Substitutions in an antibody Fv directed at a Salinispora secreted protein

Target, possibly one domain of the protein: MLLAATSVFAVALGFPGAAQADVVAQQNPDDVSIQSQDVWTEYWEGANLIGIGKFNADPVDAIPGDSIQACDYYPDGWRVEVRMDINPTGTWETDRVATTHGHKSPYCSPWEGGNLAEETPVLVKVCKVLDDSEEHCEDPVPGWA

Starting Fv: VH: QVQLQESGAEVMKPGASVKISCKATGYTITDYAMEWVKQRPGHGLEWIGEIKPSNGKTYYNEKFKGKATFTADTSSNTAYMQLSSLTSEDSAVYYCARRGPGMDYWGQGTTLTVSS VL: DIELTQSPATLSVTPGDSVSLSCRASQSIGNVLHWYQQKSHESPRLLIKYATYRESGIPSRFSGSGSGTDFTLSINSVETEDFGMYFCQQLSTRPLTFGGGTKLEIK

Predicted structure:
Amino acid sequence: MLLAATSVFAVALGFPGAAQADVVAQQNPDDVSIQSQDVWTEYWEGANLIGIGKFNADPVDAIPGDSIQACDYYPDGWRVEVRMDINPTGTWETDRVATTHGHKSPYCSPWEGGNLAEETPVLVKVCKVLDDSEEHCEDPVPGWA
Amino acid sequence: QVQLQESGAEVMKPGASVKISCKATGYTITDYAMEWVKQRPGHGLEWIGEIKPSNGKTYYNEKFKGKATFTADTSSNTAYMQLSSLTSEDSAVYYCARRGPGMDYWGQGTTLTVSS
Amino acid sequence: DIELTQSPATLSVTPGDSVSLSCRASQSIGNVLHWYQQKSHESPRLLIKYATYRESGIPSRFSGSGSGTDFTLSINSVETEDFGMYFCQQLSTRPLTFGGGTKLEIK
Repeated sequence: MLLAATSVFAVALGFPGAAQADVVAQQNPDDVSIQSQDVWTEYWEGANLIGIGKFNADPVDAIPGDSIQACDYYPDGWRVEVRMDINPTGTWETDRVATTHGHKSPYCSPWEGGNLAEETPVLVKVCKVLDDSEEHCEDPVPGWA
Repeated sequence: QVQLQESGAEVMKPGASVKISCKATGYTITDYAMEWVKQRPGHGLEWIGEIKPSNGKTYYNEKFKGKATFTADTSSNTAYMQLSSLTSEDSAVYYCARRGPGMDYWGQGTTLTVSS
Repeated sequence: DIELTQSPATLSVTPGDSVSLSCRASQSIGNVLHWYQQKSHESPRLLIKYATYRESGIPSRFSGSGSGTDFTLSINSVETEDFGMYFCQQLSTRPLTFGGGTKLEIK
């Protein structure tokens, strides 16, 4: 599809004989390289799905944009925790957390929201956490608000 | 726009091997697992296994261990599945699929015909 | 392995009818069940994720319900473009498995 849907045309319309510098008015391709990106990351042990971490970049129906959710699917006494590093700098910094603490599996936490500027980079990871501070995490996955 | 482009249809003799490619565009394959699925007429969809291109880990359905081998080339953004020791039971359409929330993007399918 | 049993195997309807497709799991899978549509000579397309969440771009006439072992895909007012195969799939336990499918066909 080209198109574009619409926009815009320059200034010289037709091609032969037009005296103008602008060929067409068109979408800036830079928007394609820095676009919103959801995150979906899973924690498995053996054959069993333990938990899921989600980042939803744009609002969809009742799900808020720029928000994270943790889901726990395995009854093992551990909680599932989703952590987000906003504007990551190379050293991990947890800026937002969603957790299944205090709930038996299966359970998904509320969406933990907050507005982010468009094109804000994030890193999201899912962890299995025991209340005594033992934890195991998957590698972070990049997303964009 | 995420797209998975598989290699073209293959006609093979029993005992041969074939390697099917799955080139991804619109995303980086190290960000998601890649699934492989077999479909035979009248047999529905059958999960072969998956590869996590970020670390090369693979998980195979036990029915396909020794039959299928997954690899990925991150520099070309392409995943591969090799099928060995082909028999007529391997005749099928083979899909690659990205695993997000479910299998959210699928290749167009590679038809493999194994006949004597 | 978790077995998914879809019923009916074939559902013959007239456009405008509303239908429900069943998927039953051999053990509880929470809500980790996805629905796919496959039209003739096409790849599967994700319709519903996690039992109830419609994938982006899927018409609102499609909906999913259920949890545990019993799941339903509903199509309100079937359109001619909806005819084809429908598969459920679980992601709770490896090996990942699909149901046998329900064929939705014109009466």

The site combined strands bearing Trp40, Glu42, Trp44, Leu49 and Ile52 with loops bearing Gly46, Ala47, Ile63, Tyr73 and Glu138. Initially, VH Lys52 and Arg99 formed salt bridges with Glu138 and Glu42, while VL supplied most of the packing. Fv residues are marked VH or VL and numbered sequentially along each chain; the others are the target's. All structures and binding effects here were computed, not measured. The parent sequence means the best design at each stage.

(1) The variant with leucine in place of VL Ser92 and lysine in place of VL Arg94 beat the starting sequence on predicted affinity. In CDR-L3, the leucine kept the backbone hydrogen bond to Leu49 and added packing against Leu49 and Tyr73, plausibly burying more nonpolar surface. The lysine still lay against Trp44 and Ala47 but lacked arginine's hydrogen bond to Gly46. Both substitutions were carried forward.

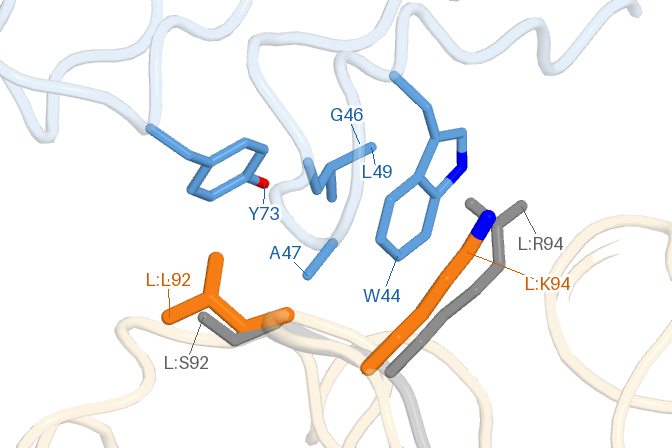
VL Leu92 and Lys94 with Trp44, Gly46, Ala47, Leu49 and Tyr73 (old side chains gray, new orange, target blue). These views use one predicted model apiece and draw its polar contacts as dashes; the text goes by what most predictions agree on, which may be fewer bonds.

(2) Leucine in place of VH Tyr59, with serine in place of VL Tyr50, was a step backward in predicted binding. The VH tyrosine had covered Gly46 and Ala47; the VL tyrosine had contacted Trp40 and Ile52 and hydrogen-bonded to Glu42. Both smaller replacements only grazed the target, probably leaving these surfaces uncovered.

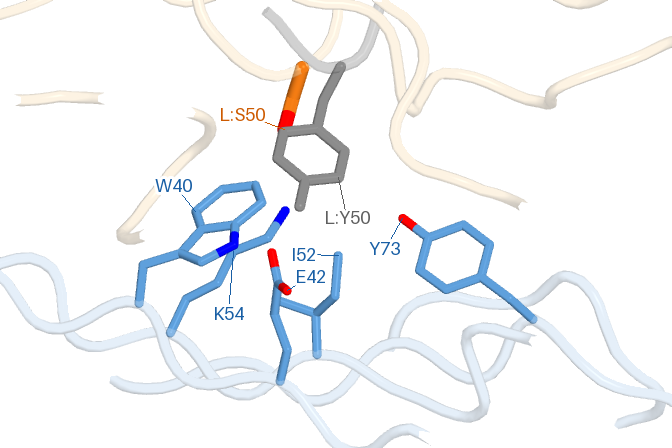
Serine in place of VL Tyr50, near Trp40, Glu42 and Ile52.

(3) With glutamine in place of VL Leu92 and glutamate in place of VL Thr93, predicted recognition deteriorated. The polar glutamine preserved the backbone bond but lost the packing on Leu49 and Tyr73, a likely cost. The glutamate, like threonine, made only glancing contact.

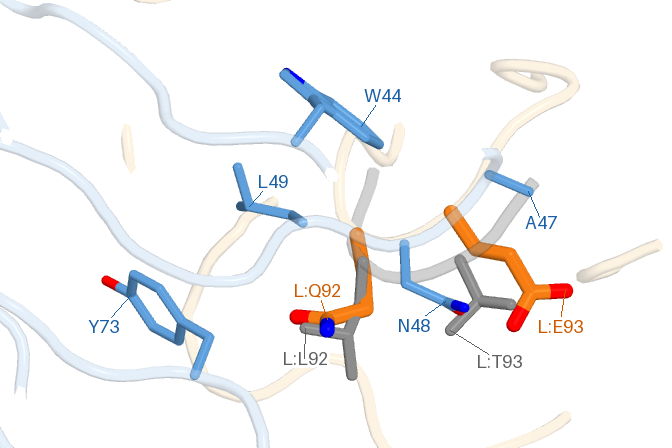
VL Gln92 and Glu93 with Ala47, Asn48, Leu49 and Tyr73.

(4) Given tryptophan in place of VH Tyr59 and leucine in place of VH Pro101, the modelled grip was much looser. The new residues kept their respective contacts with Gly46 and Ala47 and with Trp40, although VL Tyr53 left Ile63. Contacts explained little; proline's ring may have been holding CDR-H3 in shape.

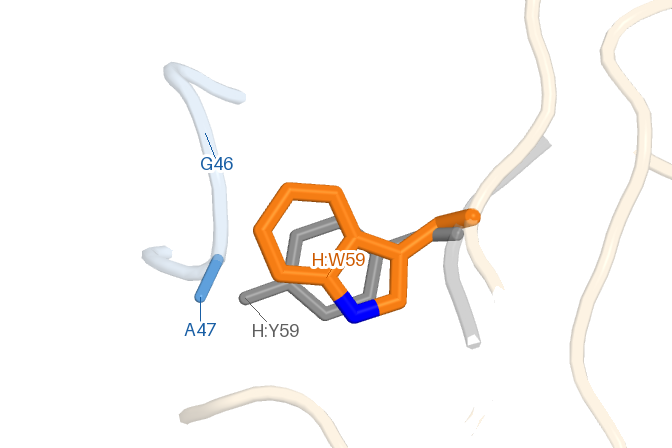
Tryptophan in place of VH Tyr59, near Gly46 and Ala47.

(5) For asparagine in place of VH Lys52 and tryptophan in place of VL Lys94, predicted binding got far worse. No reliable binding arrangement emerged. Neutral asparagine could not reproduce the Glu138 salt bridge, and tryptophan may have crowded Trp44 and Ala47.

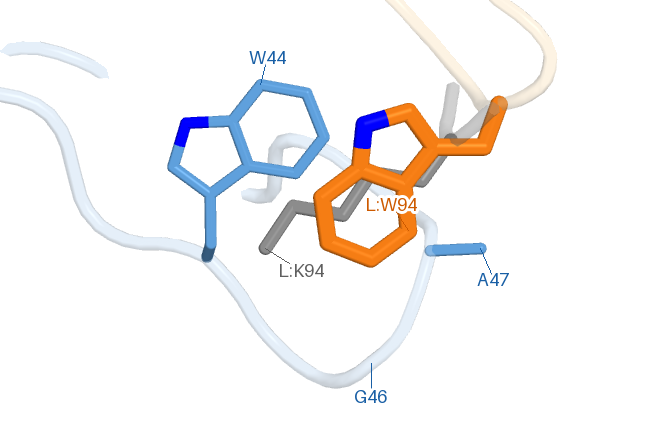
Tryptophan in place of VL Lys94, near Trp44, Gly46 and Ala47.

(6) The variant with lysine in place of VL Tyr50 and tryptophan in place of VL Tyr53 lost heavily on predicted affinity. The lysine still met Trp40 but gave up Ile52 and Glu42, and sat near Lys54, where repulsion was likely. The tryptophan found no stable contact to replace tyrosine's with Trp40 and Ile63.

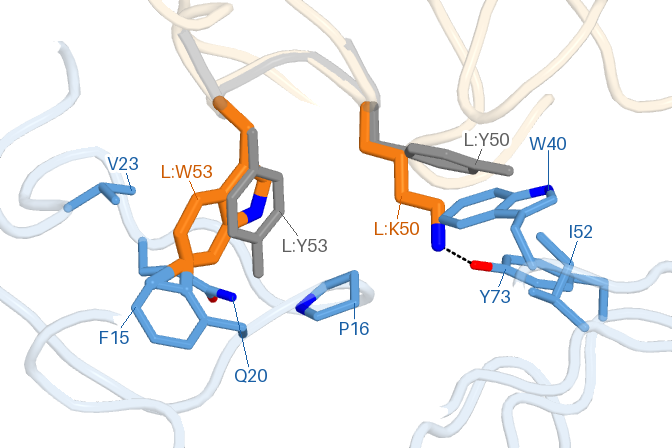
VL Lys50 and Trp53 with Trp40, Ile52 and Tyr73, the old binder overlaid on the new pose.

(7) Phenylalanine in place of VH Met103, with serine in place of VL Gly30, was an improvement in predicted binding. In CDR-L1, serine reached Tyr73 and Pro106, where glycine had made no lasting contact, and VL Tyr53 gained a hydrogen bond to Lys54. Neither residue at VH position 103 engaged the target, so any effect there was presumably indirect. Both substitutions joined the parent sequence.

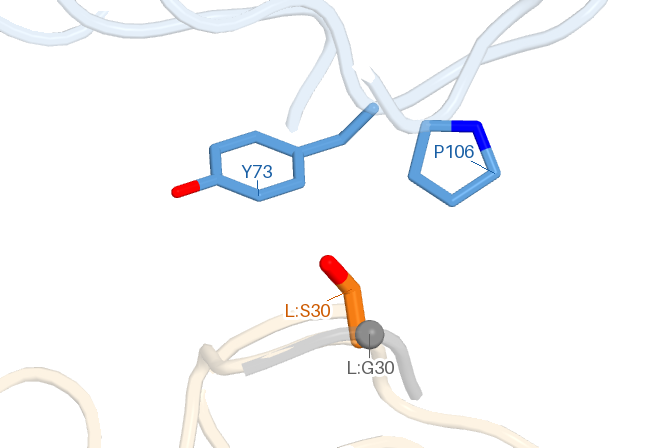
Serine in place of VL Gly30, near Tyr73 and Pro106.

(8) With glycine in place of VH Tyr59 and isoleucine in place of VH Pro101, predicted recognition deteriorated sharply. Glycine, lacking a side chain, forfeited the Ala47 contact. Isoleucine still met Trp40, but the framework residue VL Lys49 no longer did, suggesting altered seating around that ring.

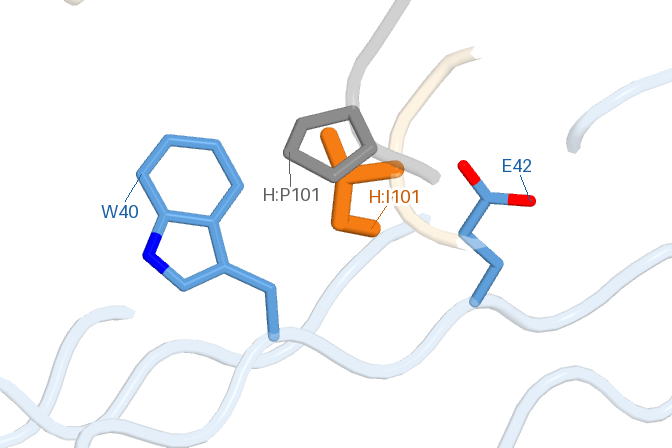
Isoleucine in place of VH Pro101, near Trp40 and Glu42.

(9) Given asparagine in place of VL Tyr53 and lysine in place of VL Leu92, the modelled grip was looser. The short asparagine only brushed Trp40 and lost Ile63 and the Lys54 hydrogen bond. Lysine retained the Leu49 backbone bond and Tyr73 packing, making the missing aromatic ring the likelier cause.

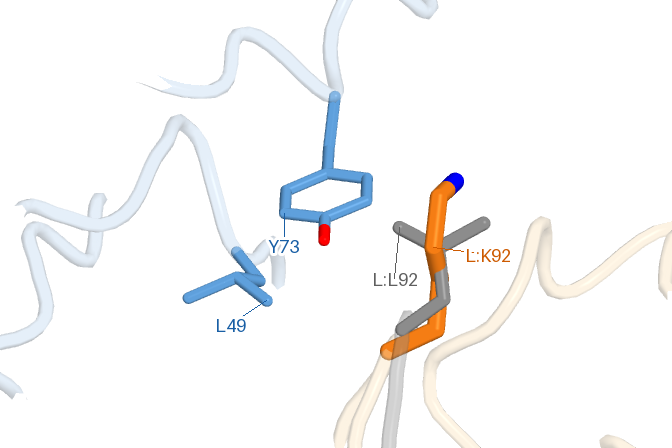
Lysine in place of VL Leu92, near Leu49 and Tyr73.

(10) For glutamate in place of VH Gly26 and leucine in place of VH Pro101, predicted binding got much worse. VH position 26 stayed clear of the target. Leucine kept the Trp40 contact, but VL Lys49 lost its own and VL Tyr53 lost its bond to Lys54. Removing either glycine or proline could have altered a loop's backbone.

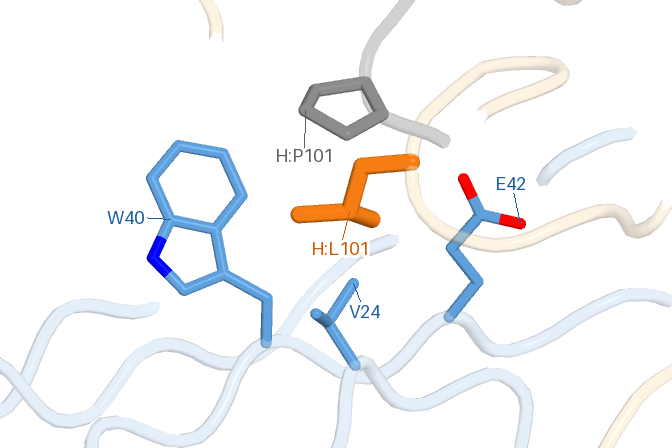
Leucine in place of VH Pro101, near Val24, Trp40 and Glu42.

(11) The variant with arginine in place of VH Tyr59 and tryptophan in place of VH Pro101 lost by a wide margin on predicted affinity. The complex could not be modelled confidently. A charged group may have suited Ala47 poorly, and tryptophan may have overfilled proline's place beside Trp40.

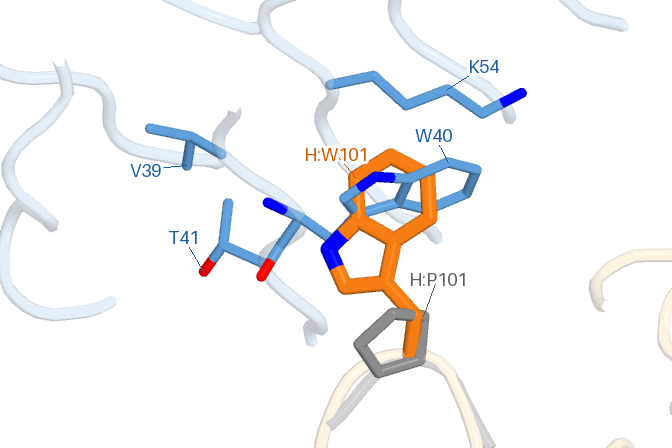
Tryptophan in place of VH Pro101, overlaid on the parent's pose near Val39, Trp40 and Thr41.

(12) Arginine in place of VH Gly26, with leucine in place of VL Lys94, was a large step backward in predicted binding. Arginine merely grazed Asp30, and leucine reproduced lysine's contacts with Trp44 and Ala47. VH Tyr59 slipped off Ala47, but the contacts hardly accounted for so large a loss.

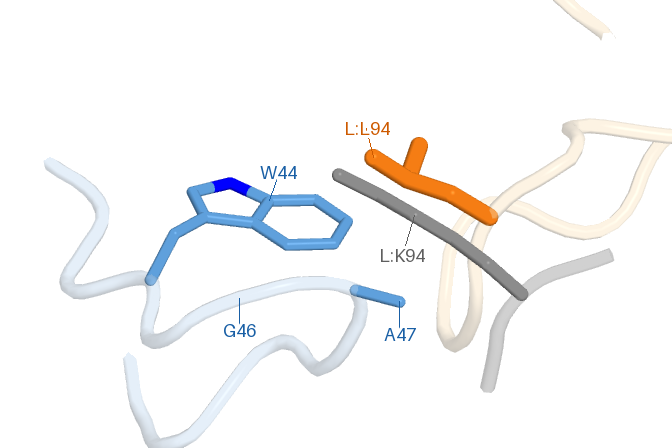
Leucine in place of VL Lys94, near Trp44, Gly46 and Ala47.

(13) With lysine in place of VH Tyr59 and methionine in place of VL Val32, predicted recognition deteriorated severely. The Fv's placement became uncertain. Lysine removed the ring from Ala47, and methionine was perhaps too long for valine's space against Leu49 and Tyr73.

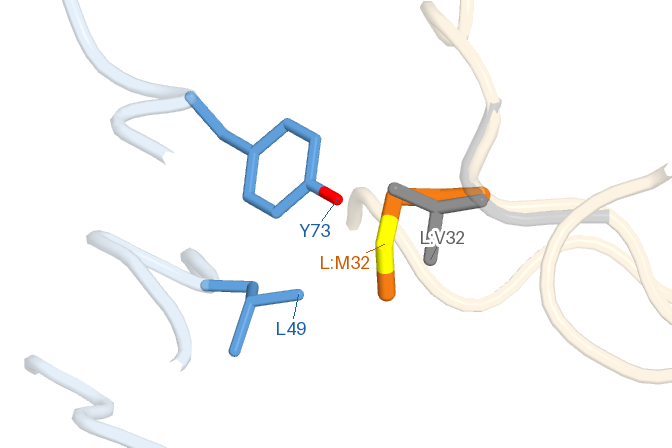
Methionine in place of VL Val32, overlaid on the parent's pose near Leu49 and Tyr73.

(14) Given phenylalanine in place of VH Pro101 and asparagine in place of VL Lys94, the modelled grip was far looser. No dependable structure resulted. Phenylalanine lacked proline's backbone constraint, while asparagine may have been too short to lie along Trp44.

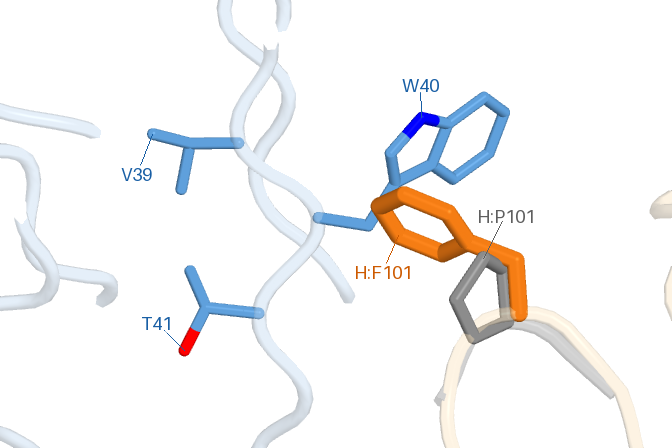
Phenylalanine in place of VH Pro101, overlaid on the parent's pose near Val39, Trp40 and Thr41.

(15) For aspartate in place of VL Asn31 and glycine in place of VL Leu91, predicted binding got better. Aspartate kept the hydrogen bond to Tyr73 and added packing there. Glycine, like leucine, scarcely met Trp44 and Leu49, but the smaller residue may have let the Fv settle differently. VL Leu92 gained Leu49, VL Tyr53 gained Trp111 and VH Tyr59 gained Gly46, while VL Ser30 left Pro106. Both substitutions were retained.

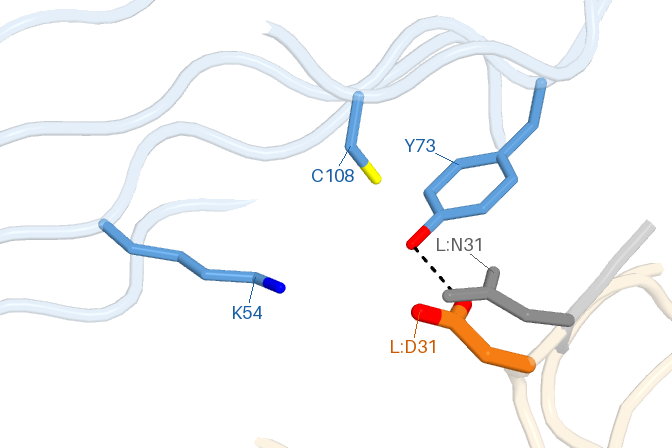
Aspartate in place of VL Asn31, near Lys54, Tyr73 and Cys108.

(16) The variant with histidine in place of VH Asp31 and lysine in place of VH Arg99 roughly tied with the parent sequence on predicted affinity. Histidine made a new contact with Pro142, and VL Arg54 paired with Asp61. Lysine preserved the Glu42 salt bridge but lost arginine's packing on Trp44, so gains and losses may have cancelled. Neither substitution was kept.

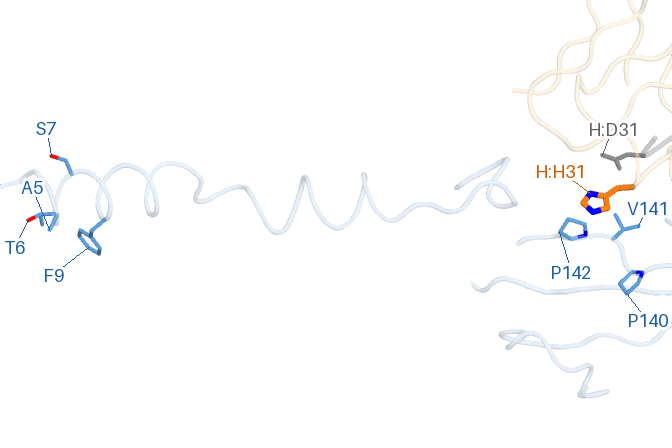
Histidine in place of VH Asp31, near Pro140, Val141 and Pro142.

Variant 15 was the best overall, with a confidently modelled interface and far better predicted binding than the starting Fv. It carried VH Phe103 and VL Ser30, Asp31, Gly91, Leu92 and Lys94.

Final Fv: VH: QVQLQESGAEVMKPGASVKISCKATGYTITDYAMEWVKQRPGHGLEWIGEIKPSNGKTYYNEKFKGKATFTADTSSNTAYMQLSSLTSEDSAVYYCARRGPGFDYWGQGTTLTVSS VL: DIELTQSPATLSVTPGDSVSLSCRASQSISDVLHWYQQKSHESPRLLIKYATYRESGIPSRFSGSGSGTDFTLSINSVETEDFGMYFCQQGLTKPLTFGGGTKLEIK

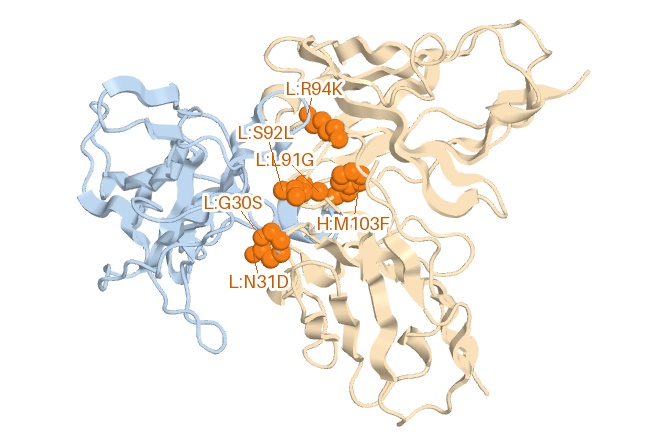
The final complex, target pale blue and Fv pale orange, with substituted side chains as orange spheres.

Substitutions were always paired, so individual preferences remained inferences. The predictions favored covering the target's exposed nonpolar surfaces: VL Tyr50 and Tyr53 and VH Pro101 around Trp40, VH Tyr59 over Gly46 and Ala47, and VL Val32 and Leu92 against Leu49 and Tyr73. Small polar residues at VL positions 30 and 31 also suited Tyr73. Long basic side chains fitted at VL position 94, along Trp44, and at VH positions 52 and 99, opposite Glu138 and Glu42. The predictions argued against replacing VH Pro101, VH Gly26 or the three tyrosines, against tryptophan, leucine or asparagine at VL position 94, and against positive charge at VL position 50, beside the target's Lys54.